The target is a bacterial DUF4911 domain-containing protein.

Target sequence: METNKHIFRVNRRDINYLRVTIESYDGMGVVRTIDPQAALIEVQVAPGCEQLFLDLMGSLAEDEDIRLIEENSDSLECITPPTRRVTL

Starting binder sequence: SQEEVIRVIKRRVSALLAAVPPGEAESDVMEKMERIVDDTAQEYRSYFKSDEEFEDFKAFMKRVNRPRIRFLYKLRN

Predicted starting complex, target first:
């Protein structure tokens, strides 16, 4: 099973909210801020938690009015190169 | 620190969610969560420099934990 990495552009004021909220689900995911000024965050989602995570993100966007724009890794190569620097 | 208070609240809300009986209304669970946030923040009142910081923290933690409850009820459908 391959790792599930999601990159979102969010509002800067929501970064801490998203980190605390996502990490409140034991073992579902880990949030890393890629670029705090551009408000880019990366969420590495545990194997088997992909659907749970996507459902949560939908709920946040819908019910908590959180702006989440998912970006693909190609558009972010200049900021965080997707090389073999991470052992998965 | 405030991170410790966050962790205590998360643990207490997790215990609430694990104990939700069948058929309990979502609004009742929301009220119980808000009570946990209020009571826990008051227990750690000295961790906050001002009334504004204290009230903002409570509002933040309620906002963090609200989707946990809403999500639980959506998954049952």
């Amino acid at each position: 099973m391959e790792t599930n990495k999601h990159i979102f552009r969010v509002n800067r004021r929501d970064i801490n909210y998203l980190r605390v909220t996502i990490e409140s689900y034991d073992g579902m995911g880990v949030v890393r801020t890629i670029d705090p000024q551009a408000a880019l965050i990366e969420v590495q989602v545990a194997p088997g938690c992909e659907q749970l995570f996507l459902d949560l993100m939908g709920s946040l966007a819908e019910d908590e009015d959180i702006r989440l724009i998912e970006e693909n890794s190609d558009s972010l190569e200049c900021i965080t190169p997707p090389t073999r620097r991470v052992t998965l | 620190s405030q991170e410790e208070v966050i962790r205590v609240i998360k643990r207490r809300v997790s215990a609430l969610l694990a104990a939700v009986p069948p058929g309990e209304a979502e609004s009742d669970v929301m009220e119980k969560m808000e009570r946990i946030v209020d009571d826990t923040a008051q227990e750690y009142r000295s961790y906050f420099k001002s009334d504004e910081e204290f009230e903002d923290f409570k509002a933040f933690m309620k906002r963090v934990n609200r989707p946990r409850i809403r999500f639980l009820y959506k998954l049952r459908n």

Every structure and outcome here is a computational prediction, judged at the binding interface rather than measured.

## Positions 64 and 74

If we change the binder's Val64 to Asn and Lys74 to Asn, does it hold the target any differently? Yes, it is predicted to hold far less well, so the start remains the running best.

On the binder's third helix, Val64 lies against the target's Tyr17 and Val20, while Lys74 forms salt bridges with the target's Glu62 and Asp63. The variant cannot be placed reliably. Making a nonpolar contact polar could be costly, as could removing a paired charge, and we cannot separate the two.

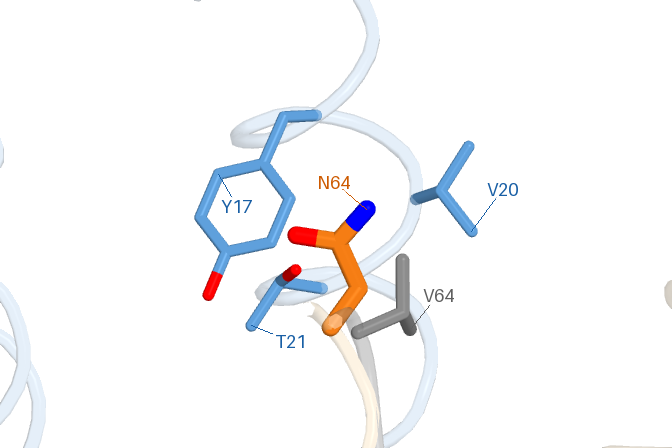
Val64 to Asn laid onto the earlier pose, with the old side chain gray, the new one orange and target Tyr17, Val20 and Thr21 blue. Here and below, any dashes link polar atoms that lie close in one sampled model; a bond that most other predictions lack is treated as absent in the text.

## Positions 14 and 62

Is predicted binding better after Ser14 to Asn and Lys62 to Leu, or not? Better, yes, and both mutations enter the running best.

Ser14, on the binder's first helix, has no lasting partner, whereas the longer asparagine hydrogen bonds to Asp26 in a target loop. Binder position 62 makes no steady contact before or after. The new bond is a plausible explanation, but neither mutation is tested alone.

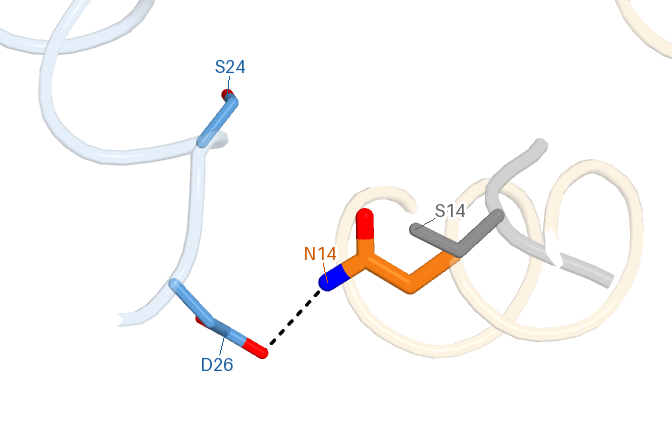
Ser14 to Asn, with target Ser24 and Asp26.

## Positions 64 and 70

Is the variant with Val64 to Ala and Arg70 to Lys worse at binding than the running best? Yes, far worse in the prediction, and we keep neither mutation.

The binder's Val64 touches target Tyr17, Val20 and Thr21, while its Arg70 has no steady partner at this stage. No dependable bound arrangement emerges for the variant. Alanine may be too small to fill the valine's space, though the lysine could share the blame.

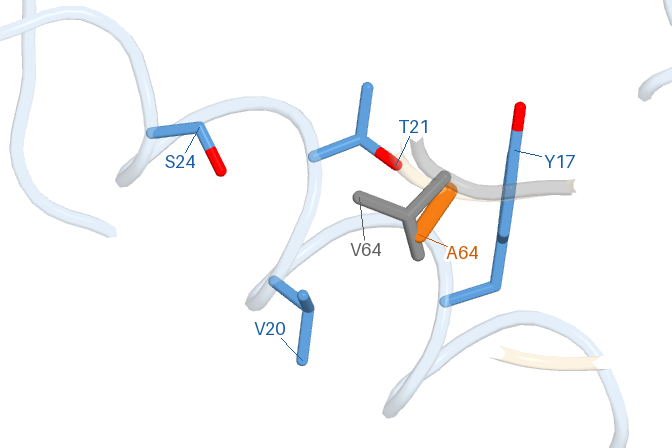
Val64 to Ala, with target Tyr17, Val20, Thr21 and Ser24.

## Positions 60 and 74

Do Phe60 to Trp and Lys74 to Gln strengthen or weaken the complex? They greatly weaken the modelled complex and are dropped.

The binder's Phe60 rests on Asn16, Tyr17 and Val20 of a target helix, and its Lys74 pairs with target Asp63. The variant's placement is too uncertain to read contacts from. A bulkier ring, a lost charge or both might be responsible.

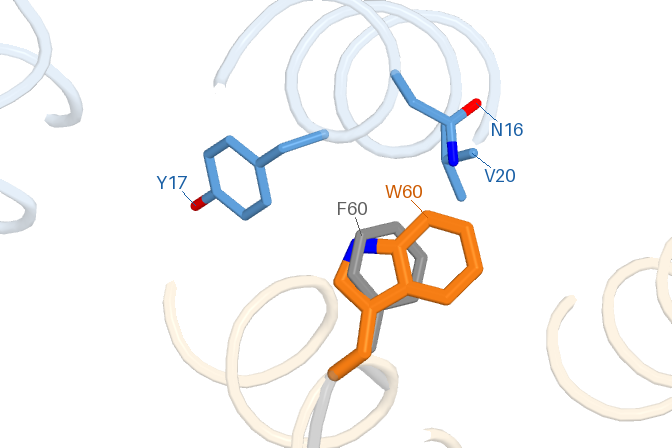
Phe60 to Trp laid onto the earlier pose, with target Asn16, Tyr17 and Val20.

## Histidine at 68

Does Arg68 to His make the binder bind better? No, it is expected to bind worse, so arginine stays.

Arg68 lies along target Ser24 and Tyr25 and hydrogen bonds to the serine's backbone. Histidine touches both, adds target Thr21 and bonds to Tyr25 instead. Elsewhere, binder Phe60 leaves target Asn16, and binder Arg63 loses its salt bridge to target Asp14. Accommodating the shorter side chain may cost contacts further along the helix.

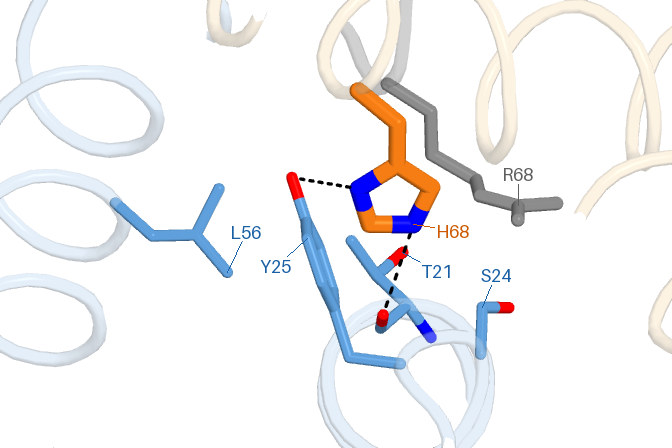
Arg68 to His, with target Thr21, Ser24, Tyr25 and Leu56.

## Leucine at 60

If we swap in Phe60 to Leu, does the binder's hold change? Yes, its predicted hold falls sharply, and we keep phenylalanine.

The ring spans target Asn16, Tyr17 and Val20, but leucine reaches only Tyr17. Both side chains are hydrophobic, which suggests that this patch also needs the breadth of a flat ring.

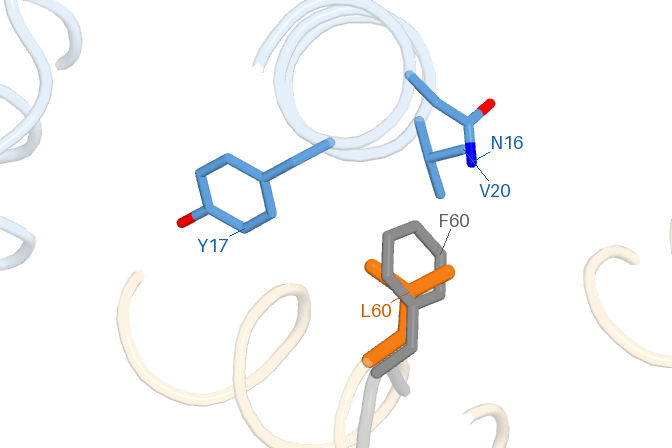
Phe60 to Leu, with target Asn16, Tyr17 and Val20.

## Isoleucine at 71

Is binding better after Phe71 to Ile, or not? It is computed to be about the same, and the running best stands.

Phe71 sits against target Tyr25, Leu52, Asp55 and Leu56, and isoleucine keeps only the last two. The binder also loses the contacts of Phe60, Arg63 and Pro67 with target Asn16, Asp14 and Glu64, respectively. The contacts do not explain why these losses cost so little.

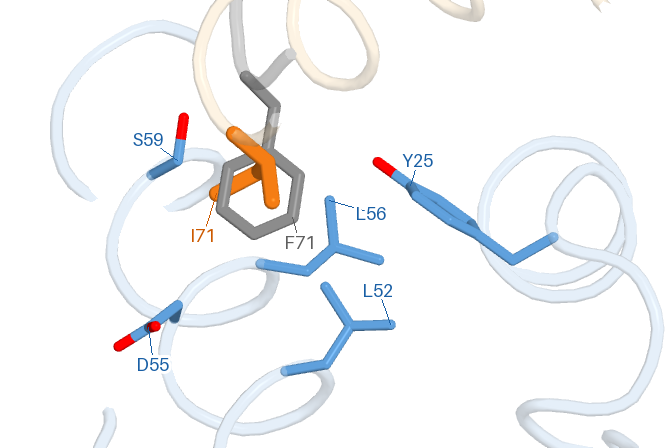
Phe71 to Ile, with target Tyr25, Leu52, Asp55, Leu56 and Ser59.

## Positions 63 and 68

Does the variant with Arg63 to Ile and Arg68 to Phe bind worse than the running best? Yes, it is predicted to be much worse, and it is set aside.

The binder's Arg63 forms salt bridges with target Asp14 and Glu64, leans on target Tyr17 and hydrogen bonds to it through its own backbone. Its Arg68 meets target Ser24 and Tyr25. With both replaced, no convincing complex is found. Losing their polar interactions may matter, but we cannot single out either mutation.

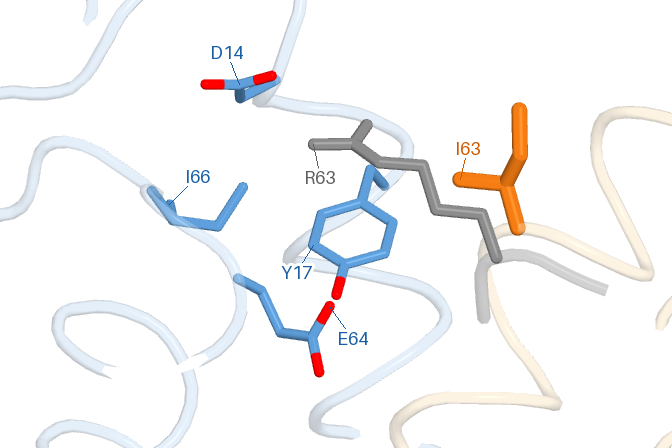
Arg63 to Ile, with target Asp14, Tyr17, Glu64 and Ile66.

## Glycine at 10

Does Lys10 to Gly strengthen or weaken the complex? It weakens the predicted complex and is not carried forward.

From the binder's first helix, Lys10 touches target Ser24, bonds to the backbone of target Glu23 and pairs with target Asp26. Glycine has no side chain and keeps none of this. Its flexibility may also destabilize the helix.

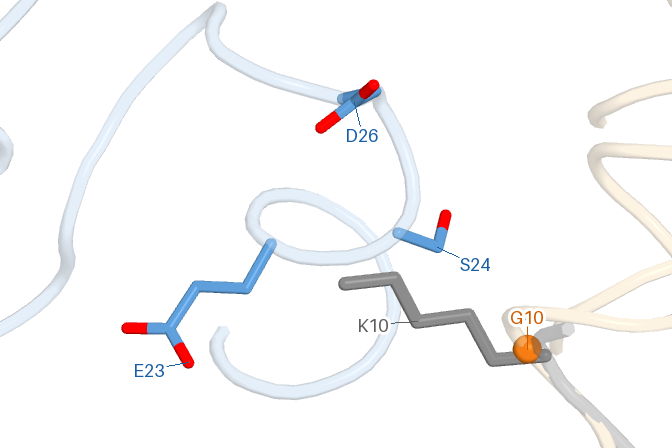
Lys10 to Gly, with target Glu23, Ser24 and Asp26.

## Isoleucine at 10

Does Lys10 to Ile make the binder bind better? Yes, predicted binding goes up, and this becomes the running best.

Isoleucine gives up the lysine's hydrogen bond and salt bridge but stays against target Ser24, and binder Arg68 gains a hydrogen bond to that serine. Set beside glycine, this suggests that filling the space next to Ser24 matters more than carrying a charge.

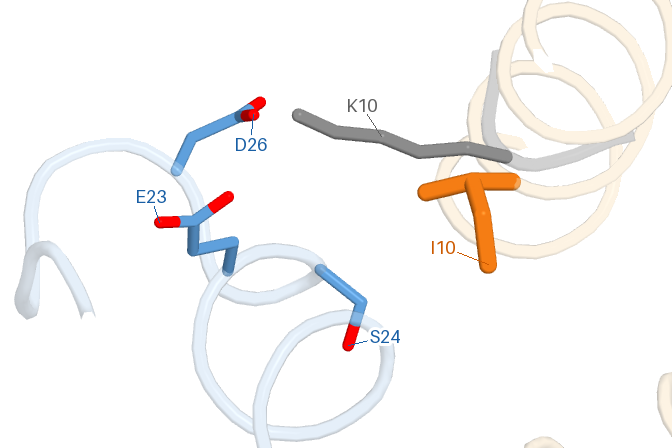
Lys10 to Ile, with target Glu23, Ser24 and Asp26.

## Isoleucine at 60

With Phe60 to Ile, does the binder hold on any differently? Yes, it loses much of its modelled hold, so Phe60 remains.

Where the ring covers target Asn16, Tyr17 and Val20, the variant offers no trustworthy arrangement to inspect. Like leucine, isoleucine is smaller and not aromatic, and it probably cannot cover the same surface.

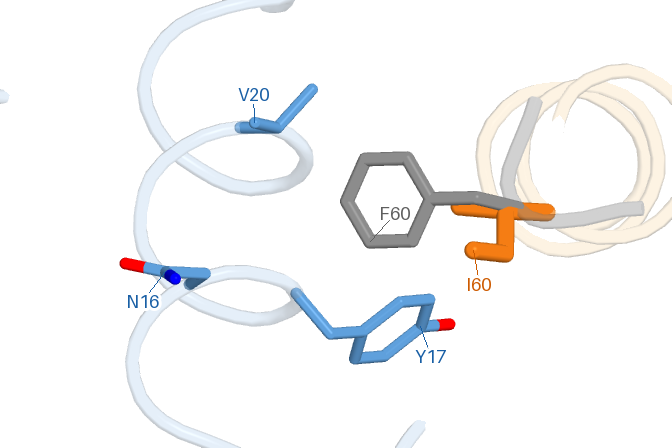
Phe60 to Ile, with target Asn16, Tyr17 and Val20.

## Tryptophan at 63

Is binding better after Arg63 to Trp, or not? Better, according to the prediction, and Trp63 joins the running best.

The arginine's salt bridge to target Asp14 and its backbone hydrogen bond to target Tyr17 both disappear, leaving tryptophan resting against that tyrosine. A broad aromatic surface may gain more there than the polar bonds provide, since water competes for exposed charges. The contacts alone do not establish this.

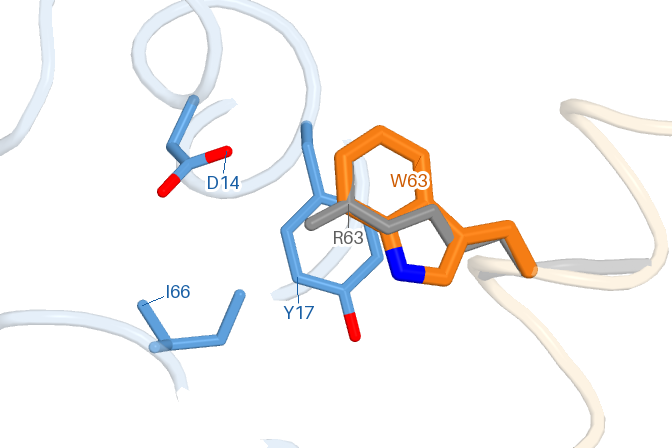
Arg63 to Trp, with target Asp14, Tyr17 and Ile66.

## Serine at 64

Is the Val64 to Ser variant worse at binding than the running best? Yes, it is computed to be far worse, and valine stays.

Valine touches target Tyr17 and Val20. Serine keeps only Tyr17, adding a bond to it from its own backbone, and the binder shifts. Its Ile10 and Asn14 leave target Ser24, and its Phe60 leaves target Asn16. Binder Glu3 and Ile6 find new contacts, but binder Arg7 comes close to the like-charged target Arg19. A nonpolar side chain at 64 seems to help seat the whole binder.

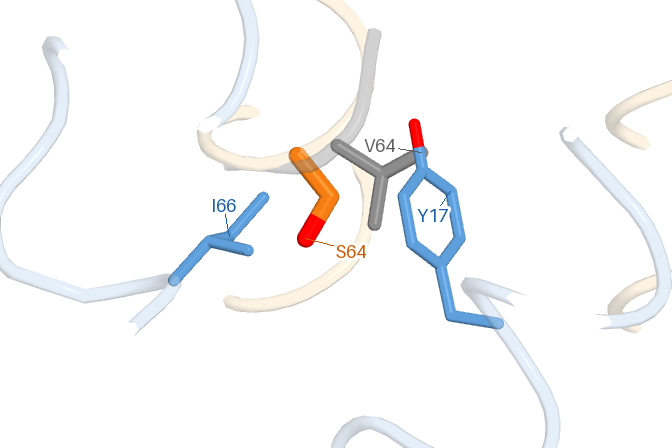
Val64 to Ser, with the old binder laid onto the new pose beside target Tyr17 and Ile66.

## Tryptophan at 60

Does Phe60 to Trp, on its own, strengthen or weaken the complex? It severely weakens the predicted complex, and we discard it.

The binder moves, and position 60 trades target Asn16, Tyr17 and Val20 for contact with target Arg13 and a hydrogen bond to target Asp14. Binder Trp63 loses Tyr17, and binder Ile10 and Asn14 lose target Ser24. The first helix gains other contacts, but its Arg7 again nears target Arg19. Tryptophan appears too large for a site where leucine and isoleucine seem too small.

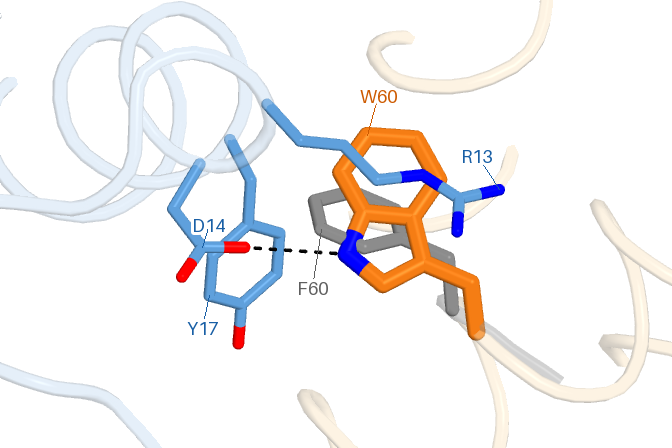
Phe60 to Trp, with the old binder laid onto the new pose beside target Arg13, Asp14 and Tyr17.

## Lysine at 68

Does Arg68 to Lys improve binding? No, predicted binding is worse, and we retain arginine.

Both residues lie against target Ser24 and Tyr25 and hydrogen bond to the serine, and lysine even adds a bond to its backbone. The contacts therefore do not explain the decline. As histidine also falls short, arginine's combination of long reach and a flat, charged tip may be what suits this spot.

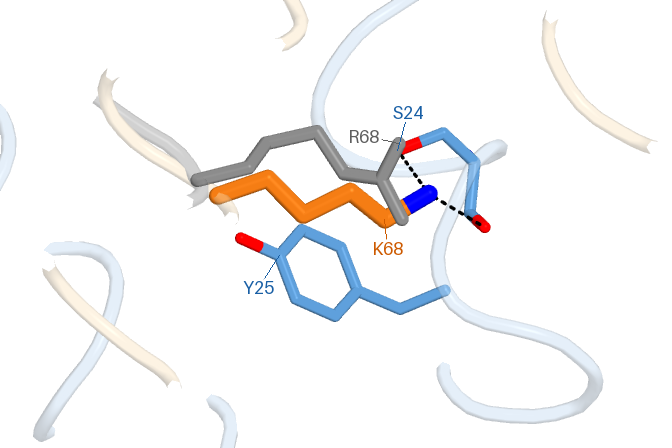
Arg68 to Lys, with target Ser24 and Tyr25.

## Methionine at 71

If we swap in Phe71 to Met, does the hold on the target change? Yes, it is expected to be far weaker, so Phe71 is kept.

The ring now nestles against target Leu52, Asp55, Leu56 and Ser59, while the variant has no well-defined position on the target. Since isoleucine is tolerated in an earlier running best, aromaticity may not be essential. Perhaps methionine is too flexible where a ring or a branched side chain holds its shape.

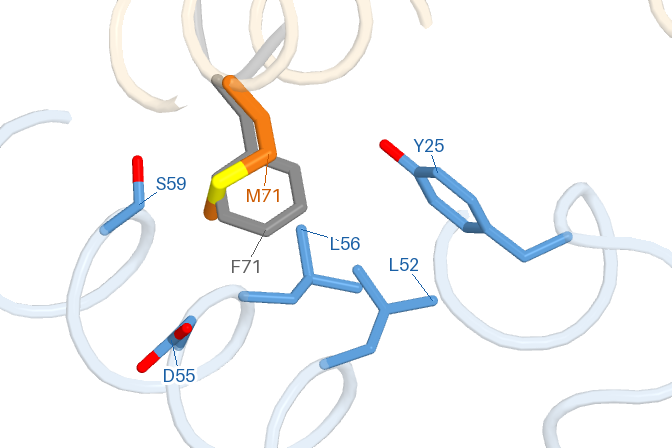
Phe71 to Met laid onto the earlier pose, with target Tyr25, Leu52, Asp55, Leu56 and Ser59.

## Serine at 28

Is binding better after Asp28 to Ser, or not? Predicted binding is essentially unchanged, and the mutation is not adopted.

Position 28 lies on the binder's second helix, where neither side chain makes lasting contact with the target. That probably explains why removing the charge matters so little.

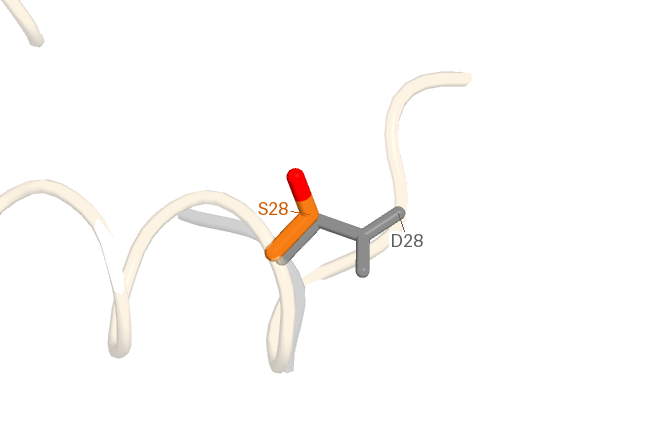
Asp28 to Ser, with no target residue near enough to draw.

## Tryptophan at 3

Is the Glu3 to Trp variant worse at binding than the running best? No, the two are predicted to be comparable, and Glu3 stays.

Near the start of the binder's first helix, glutamate forms a salt bridge with target Arg19. Tryptophan exchanges this for contact with target Val20, apparently a roughly even trade.

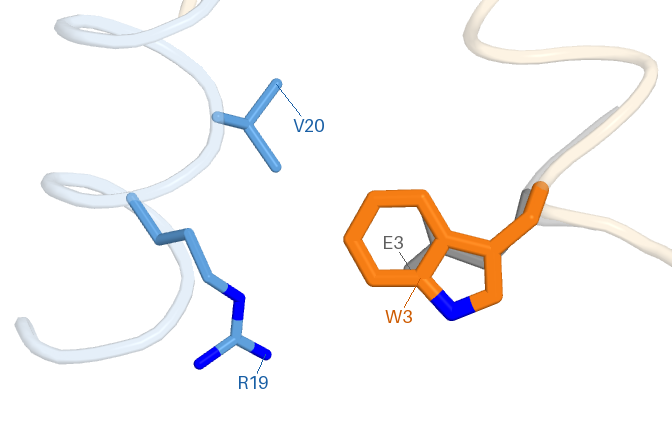
Glu3 to Trp, with target Arg19 and Val20.

## What the target wants

The best design overall carries Lys10 to Ile, Ser14 to Asn, Lys62 to Leu and Arg63 to Trp. It is predicted to bind far better than the start, and its interface is modelled with confidence.

Final binder sequence: SQEEVIRVIIRRVNALLAAVPPGEAESDVMEKMERIVDDTAQEYRSYFKSDEEFEDFKAFMLWVNRPRIRFLYKLRN

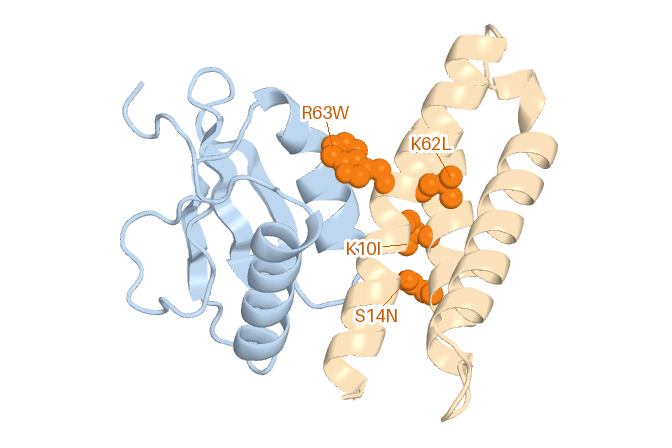
The whole final complex, with the target pale blue, the binder pale orange and side chains that differ from the start as orange spheres.

The predictions favor an interface carried by the binder's third helix. Against the target's Tyr17 and Val20, they prefer phenylalanine at 60 and nonpolar valine at 64, with tryptophan at 63 also meeting the tyrosine. Arginine at 68 suits target Ser24 and Tyr25. Position 71, facing target Leu52 and Leu56, appears to need a firmly shaped hydrophobic residue such as phenylalanine. Binder Arg70 and Lys74 pair with the target's acidic stretch from Glu62 to Glu64, although no variant isolates their value.

On the first helix, the predictions favor isoleucine at 10 beside target Ser24. Binder Asn14 ends up bonded to that serine's backbone, but its benefit is seen only together with Leu62. Binder positions 3 and 28 tolerate the substitutions tried.

The predictions advise against leucine, isoleucine or tryptophan at 60, a small polar residue at 64, histidine or lysine at 68, methionine at 71 and glycine at 10. On the whole, they seem to reward a close fit of side chain shape more than extra hydrogen bonds or salt bridges.